Designing a nanobody against CutA

The target was CutA, a divalent-cation tolerance protein from Alphaproteobacteria. The site on it combined a helical surface, an adjoining loop and a set of strands bearing aromatic and acidic side chains.

Target sequence: MRCAAPKGDQANSEQEVQVTECCTLYVTCPTRQAAVDIGRRLLTEKLIACANITVEMTSLYRWQGKVCEDPEVAMFIKTPRRKAAAAITRITELHPYDTPCIVQWDITAGHEDYLKWVGEVCGDEA

Starting nanobody (VHH) sequence: QVQLQESGGGSVQPGGSLTLSCAASGYEVSSRINGWFRQAPGKENEGVAAIGPYDDTTTYADSVKGRFTISRDNAKDTVYLRMNSLKPEDTAIYYCASWKLRRPRPYADIYWGQGTQVTVSS

Backbone model:
């Protein structure tokens, strides 16, 4: 015998965001030379598939009680999600800041062959 | 394990030259600022020269400008201080050091060598 509930409340589970097997790492660096050198090391070590490095930008931020303004460059990396932790660790070791900006943005969709290429060039290892 | 080891110190007459070396291990030499400090008897520790991460940007204390040159060989993980036109006031223990930018505390996380003696006397 089933008991009927008088309320029709519906508890929905949390919907998970669809992500691909790839991500972007966003990194800021004090100079173009630092970004290029870090990017070359990561490519050689097969931790990333590519790095796009911007022209100089102005960075505004709070640090040690002050609003700071410095020139920096941004580096956008594409890598498989399985490599992201190792890449973040390696960028931290190579980075000239003690507290660097290194953040991961998961890729929810993209060109299928491009994303496949990202995975292939970094190899199958985690 | 980070290690910094100085060598090349010694005794020289005024006007002479020495080159100090700092062999580094356990970290990426190019990713940090590398520099030289010195401490003369009865004096406070003094910054001498520094070279920036990944580039050739150098800075020098006024007392050594034009006489000392800092350089870095990334293939050998070695930092050099070439000291020319040495004077008796350059007599000191010289230390190599290495640190990063944007440290949470001003004096934290500096790597130091054990020091090498430079003596300039007649």
């Amino acid at each position: 015998m089933r008991c009927a509930a008088p309320k029709g409340d519906q508890a929905n589970s949390e919907q998970e965001v669809q992500v691909t097997e790839c991500c972007t790492l966003y990194v800021t660096c004090p100079t173009r030379q630092a970004a290029v050198d870090i990017g070359r090391r990561l490519l050689t070590e097969k931790l990333i598939a590519c790095a796009n490095i911007t022209v100089e930008m102005t960075s505004l931020y709070r640090w040690q009680g002050k609003v700071c303004e410095d020139p920096e460059v941004a580096m956008f990396i594409k890598t498989p999600r399985r490599k992201a932790a190792a890449a973040i660790t390696r960028i931290t070791e190579l980075h000239p800041y003690d507290t660097p900006c290194i953040v991961q943005w998961d890729i929810t969709a993209g060109h299928e062959d491009y994303l496949k290429w990202v995975g292939e060039v970094c190899g199958d290892e985690a | 394990q980070v290690q910094l080891q100085e060598s090349g110190g010694g005794s020289v007459q005024p006007g002479g030259s020495l080159t100090l070396s700092c062999a580094a291990s356990g970290y990426e030499v190019s990713s940090r600022i590398n520099g030289w400090f010195r401490q003369a008897p009865g004096k406070e520790n003094e910054g001498v020269a520094a070279i920036g991460p990944y580039d050739d940007t150098t800075t020098y204390a006024d007392s050594v400008k034009g006489r000392f040159t800092i350089s870095r060989d990334n293939a050998k993980d070695t930092v050099y201080l070439r000291m020319n036109s040495l004077k008796p006031e350059d007599t000191a223990i010289y230390y190599c050091a290495s640190w990063k930018l944007r440290r949470p505390r001003p004096y934290a996380d500096i790597y130091w060598g054990q020091g090498t003696q430079v003596t300039v006397s007649s």

Residues are numbered sequentially along each chain, not by an antibody scheme. Every structure here was predicted, and every outcome was computed from those models rather than measured.

In the starting model, the binder's CDR1 and CDR2 loops faced the helical surface. Binder E28 formed salt bridges with target R41 and R90, while binder Y54 lay against target A34, D37, I38, L94 and P96. CDR3 ran along the target loop from H95 to D98, and binder R102 reached across to the aromatic Y61, W63 and Y97 and the acidic D70 and E72 of the target. Each variant was made from the running best and compared with it.

1. S to I at position 30 in CDR1 was combined with L to I at position 101 in CDR3, and predicted affinity rose. Position 30 only grazed target R41 with either side chain. Binder I101 kept the backbone hydrogen bonds to target P96 and D98 and the contact with Y97, and now also rested against P96. Elsewhere, binder E28 lost contact with target L94, and binder R102 with target W63. A beta-branched side chain may suit the backbone pairing at position 101, but neither replacement was tested alone, so neither can take the credit. Both were carried forward.

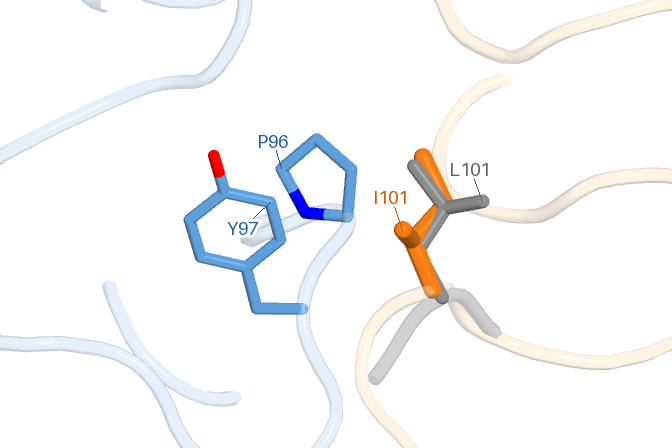
L to I at binder position 101 beside target P96 and Y97, with the old side chain in gray, the new one in orange and target residues in blue. In every panel, a dashed line is a polar contact in that particular model; the description keeps to bonds found in a majority of the models.

2. With R to K at position 103 in CDR3, the variant underperformed in silico and was dropped. The arginine had made a backbone hydrogen bond to target Q64, whereas the lysine only skimmed target D98. Neighbouring binder R102 also lost its salt bridge to target E72. Since the positive charge was conserved, the cost probably came from a shift in how this version of the loop sat.

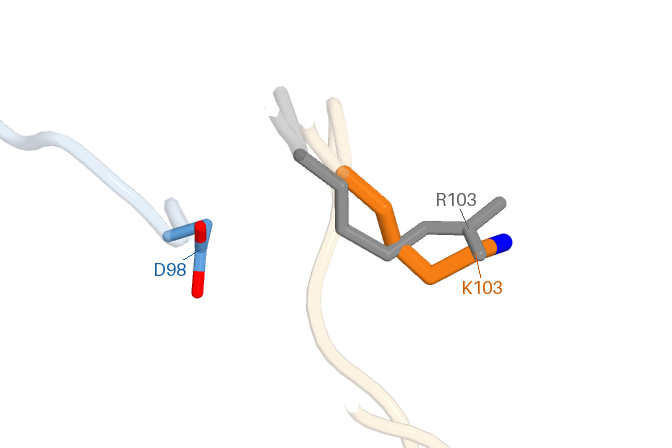
R to K at binder position 103, shown with target D98.

3. P to H at position 53 in CDR2 was predicted to be very harmful. The proline had rested against target P96, but with histidine the binder could not be placed reliably, leaving no new contacts to interpret. A larger, polar ring may not have fitted, or CDR2 may have needed proline's constrained backbone. P53 stayed.

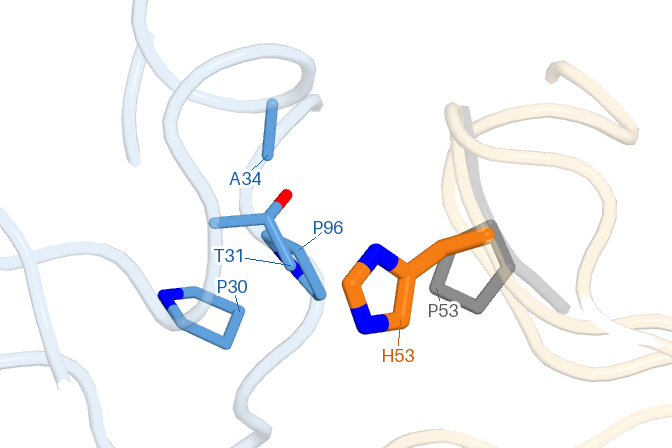
P to H at binder position 53, shown with target P30, T31, A34 and P96.

4. After R to E at position 102 in CDR3, predicted affinity fell sharply. The arginine had lain against target Y61 and Y97 and paired with target E72, while the glutamate made only marginal contact with target W63. Binder R103 picked up Y61 and E72 in its place, but binder P104 lost its contact with target D98. The likely problem was a negative charge brought toward an already acidic surface. The running best was unchanged.

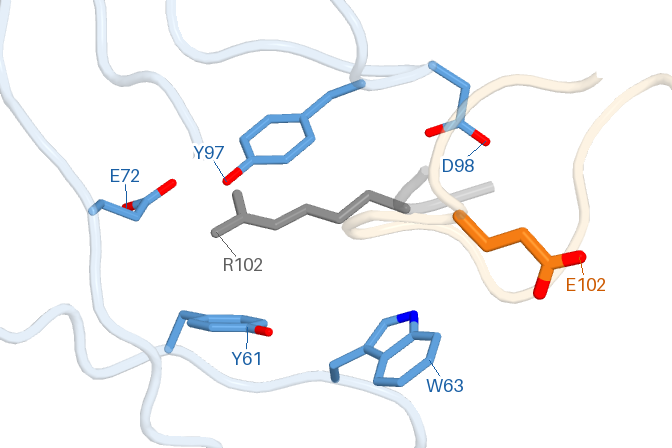
R to E at binder position 102, shown with target Y61, W63, E72, Y97 and D98.

5. The variant with P to L at position 104 in CDR3 outperformed the running best in silico and took its place. Proline had touched target D98 and made a backbone hydrogen bond to Q64; leucine instead settled against target Y61, W63 and T99. The binder's nearby arginines also changed roles. R102 gave up target Y61, E72 and Y97 for W63, while R103 gained contact with target Y61 and a salt bridge to D70. The benefit plausibly came from a hydrophobic side chain meeting aromatic rings, from the rearranged loop, or from both.

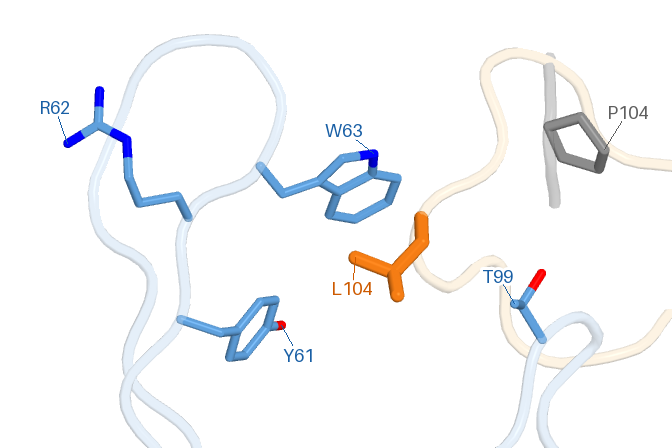
P to L at binder position 104, with the old binder superimposed on the new pose beside target Y61, R62, W63 and T99.

6. S to A at position 31 in CDR1 left predicted affinity about the same. Both side chains touched target L94, which suggests that the serine hydroxyl contributed little. Binder Y54 lost contact with target P96 at no evident cost. The replacement was not kept.

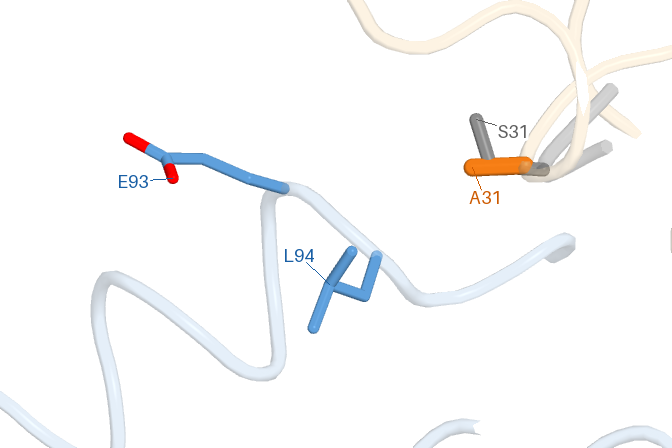
S to A at binder position 31, shown with target E93 and L94.

7. K to L at position 100 and R to S at position 103, both in CDR3, gave a variant expected to be a much weaker binder. Leucine still lay along target P96, Y97 and D98, but could not reproduce lysine's hydrogen bonds to the backbone of target T92, E93 and H95. Serine only brushed target Q64 and D98. Gone were arginine's salt bridges to target D70 and E72, its packing and hydrogen bonds with Y61 and Y97, and its backbone hydrogen bonds to D98 and T99. Binder R102 recovered some of these partners, although binder L104 lost target Y61. The missing polar interactions probably explain the drop, but the share due to each replacement is unknown. Both were discarded.

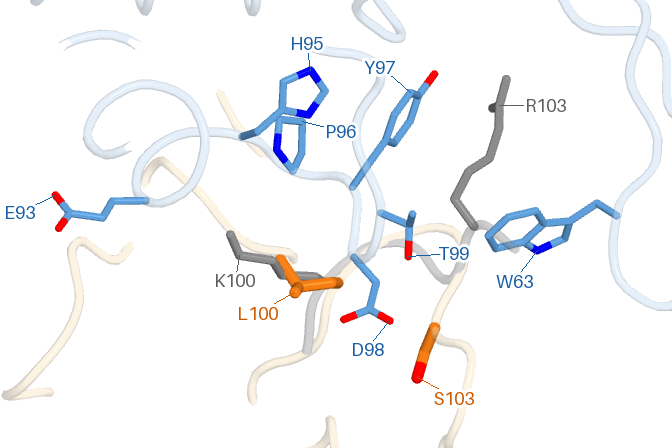
K to L at binder position 100 and R to S at position 103, shown with target W63, E93 and H95 through T99.

8. R to K at position 103, now in the loop containing L104, was predicted to be harmless, with no clear gain. Lysine kept the hydrogen bond to target Y61, the salt bridge to D70, the contact with Y97 and the backbone hydrogen bonds to D98 and T99. It lacked arginine's salt bridge to E72, hydrogen bond to Y97 and packing against Y61. Unlike in variant 2, lysine could apparently do the essential work here, a reminder that a replacement's effect depends on its neighbours. R103 remained.

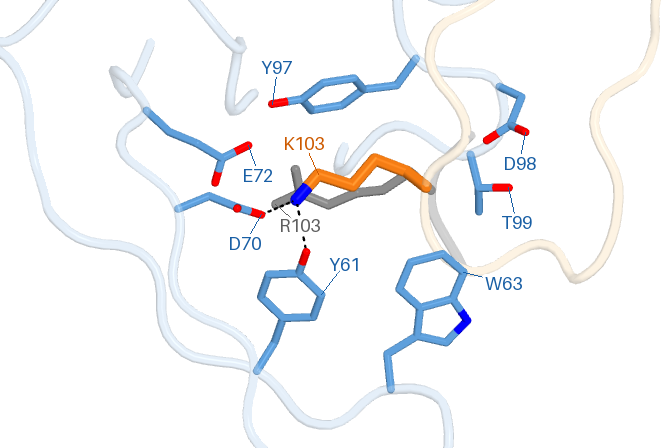
R to K at binder position 103, shown with target Y61, W63, D70, E72, Y97, D98 and T99.

9. For R to P at position 102, predicted affinity was higher, and this variant became the running best. By now the arginine was only leaning on target W63, and the proline itself scarcely reached target D98. The gains lay elsewhere: binder R105 formed a salt bridge with D98, and binder P106 met W63. Against these, binder Y54 lost target P96, binder L104 lost target T99, and binder R103 lost its hydrogen bond to target Y97. With R103 serving the acidic patch, position 102 apparently no longer needed a charge, and proline may have held the loop in a useful shape.

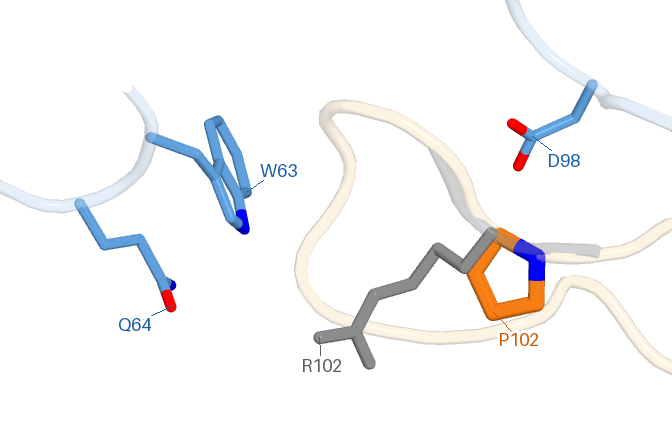
R to P at binder position 102, shown with target W63, Q64 and D98.

10. R to L at position 105 in CDR3 lowered predicted affinity and was not kept. Leucine still touched target D98, but could form neither the salt bridge to it nor the hydrogen bond to target T99. Nearby contacts shifted too, with binder R103 trading a hydrogen bond to target Y61 for one to Y97, and binder L104 moving from target Y61 to T99. Covering the aspartate seemed to be worth less than pairing with its charge.

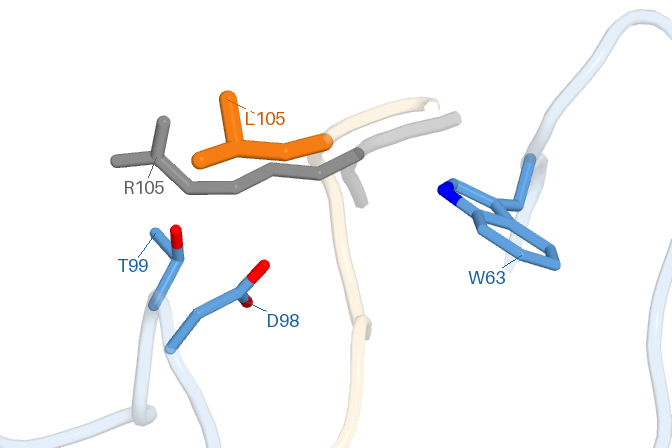
R to L at binder position 105, shown with target W63, D98 and T99.

11. The variant carrying L to Y at position 104 underperformed in silico. Leucine had contacted target Y61 and W63, whereas tyrosine contacted Y61 and T99. Binder P106 also lost W63, although binder P102 gained it. The larger, flatter side chain may have fitted less well beside the tryptophan, so an aromatic patch does not necessarily favor an aromatic partner. L104 was retained.

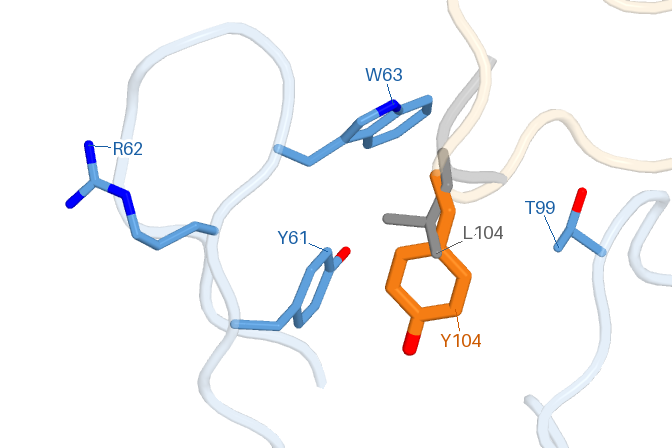
L to Y at binder position 104, shown with target Y61, R62, W63 and T99.

12. R to K at position 103, this time next to P102, made little difference to predicted affinity. Lysine again preserved the bonds to target Y61, D70, D98 and T99 and the contact with Y97, while giving up the E72 salt bridge and the packing against Y61. Binder Y54 regained target P96. As in variant 8, either long, positive side chain appeared adequate, and the running best kept arginine.

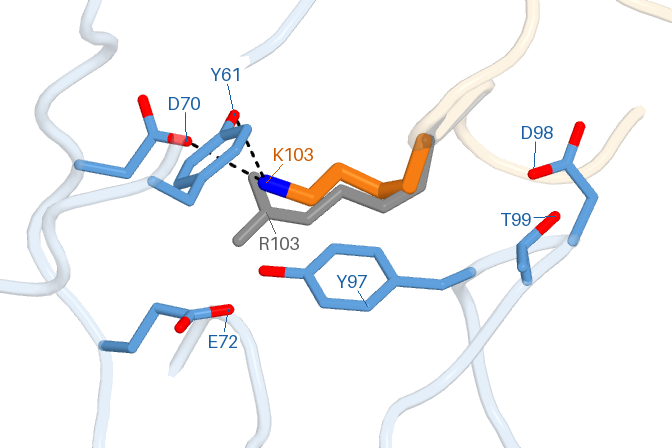
R to K at binder position 103, shown with target Y61, D70, E72, Y97, D98 and T99.

13. Y to Q at position 54 in CDR2 was predicted to be harmful. Glutamine preserved the hydrogen bond to the backbone of target L94 and the contacts with A34 and D37, but lost those with Q33 and I38. A new hydrogen bond from binder S31 to the backbone of target E93 did not compensate. The broad tyrosine ring probably mattered for covering the helix, and it stayed.

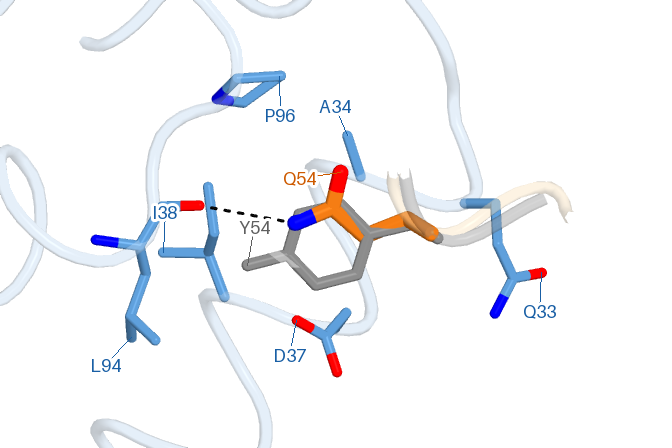
Y to Q at binder position 54, shown with target Q33, A34, D37, I38, L94 and P96.

14. When P to G at position 106 was paired with Y to R at position 107 in CDR3, predicted affinity fell. Proline had rested on target W63, while glycine made only glancing contact with W63 and D98. Position 107 stayed at the fringe of target D98, and binder L104 gained target T99. Losing the proline ring may have cost both packing and rigidity, but an effect of the new arginine cannot be excluded. Neither replacement was carried forward.

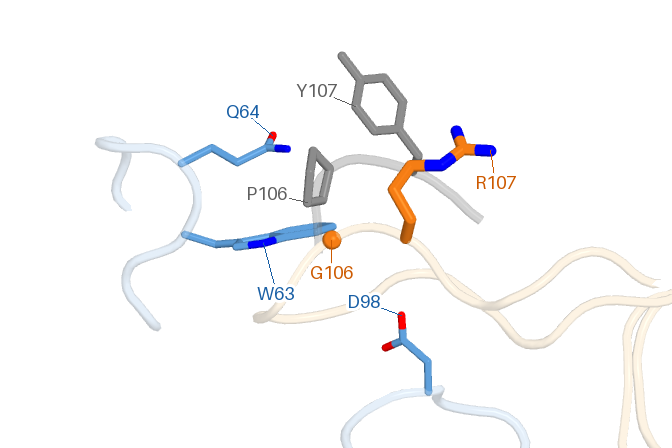
P to G at binder position 106 and Y to R at position 107, shown with target W63, Q64 and D98.

15. With S to G at position 31, the variant roughly matched the running best in silico and was not adopted. Serine's contact with target L94 gave way to faint contacts with L94, H95 and P96. Meanwhile, binder I30 settled against target R41, and binder Y54 against target P96. Together with variant 6, this suggested that position 31 tolerated several small residues.

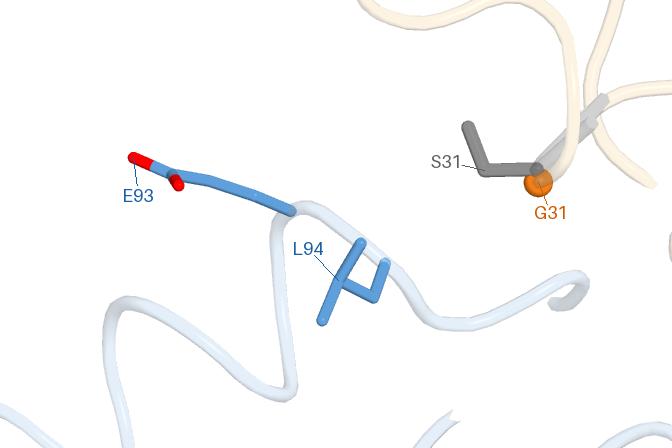
S to G at binder position 31, shown with target E93 and L94.

The best design overall was variant 9, which carried S to I at position 30, L to I at position 101, R to P at position 102 and P to L at position 104. Its interface was modelled with confidence, and its predicted affinity was far higher than that of the starting nanobody.

Final sequence: QVQLQESGGGSVQPGGSLTLSCAASGYEVISRINGWFRQAPGKENEGVAAIGPYDDTTTYADSVKGRFTISRDNAKDTVYLRMNSLKPEDTAIYYCASWKIPRLRPYADIYWGQGTQVTVSS

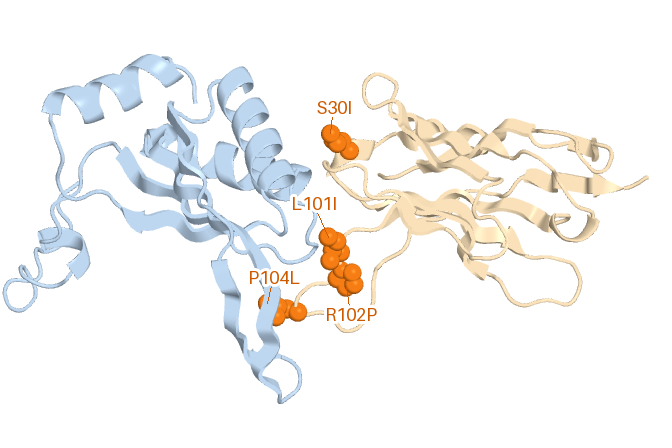
The whole final complex, with the target in pale blue, the binder in pale orange and the side chains that differ from the start as orange spheres.

Taken together, the predictions favored a CDR3 that met the target's acidic residues with positive charges and its aromatic rings with aliphatic side chains. Binder position 103 called for arginine toward target D70 and E72, with lysine comparable once L104 was present, and position 105 favored arginine against target D98. Leucine at 104 covered target Y61 and W63, while proline at 102 probably helped through loop shape. Binder K100 and I101 hydrogen bonded to the target backbone and P106 lay on W63, although none of these positions was varied alone.

On the helical side, the predictions favored proline at binder position 53 and tyrosine at 54, and accepted serine, alanine or glycine at 31. Binder E28 kept its salt bridges to target R41 and R90 but was never varied. The predictions argued against a negative charge at 102, histidine at 53, glutamine at 54, tyrosine at 104 and leucine at 105. They also disfavored pairing glycine at 106 with arginine at 107, and strongly disfavored removing the positive side chains at 100 and 103 together.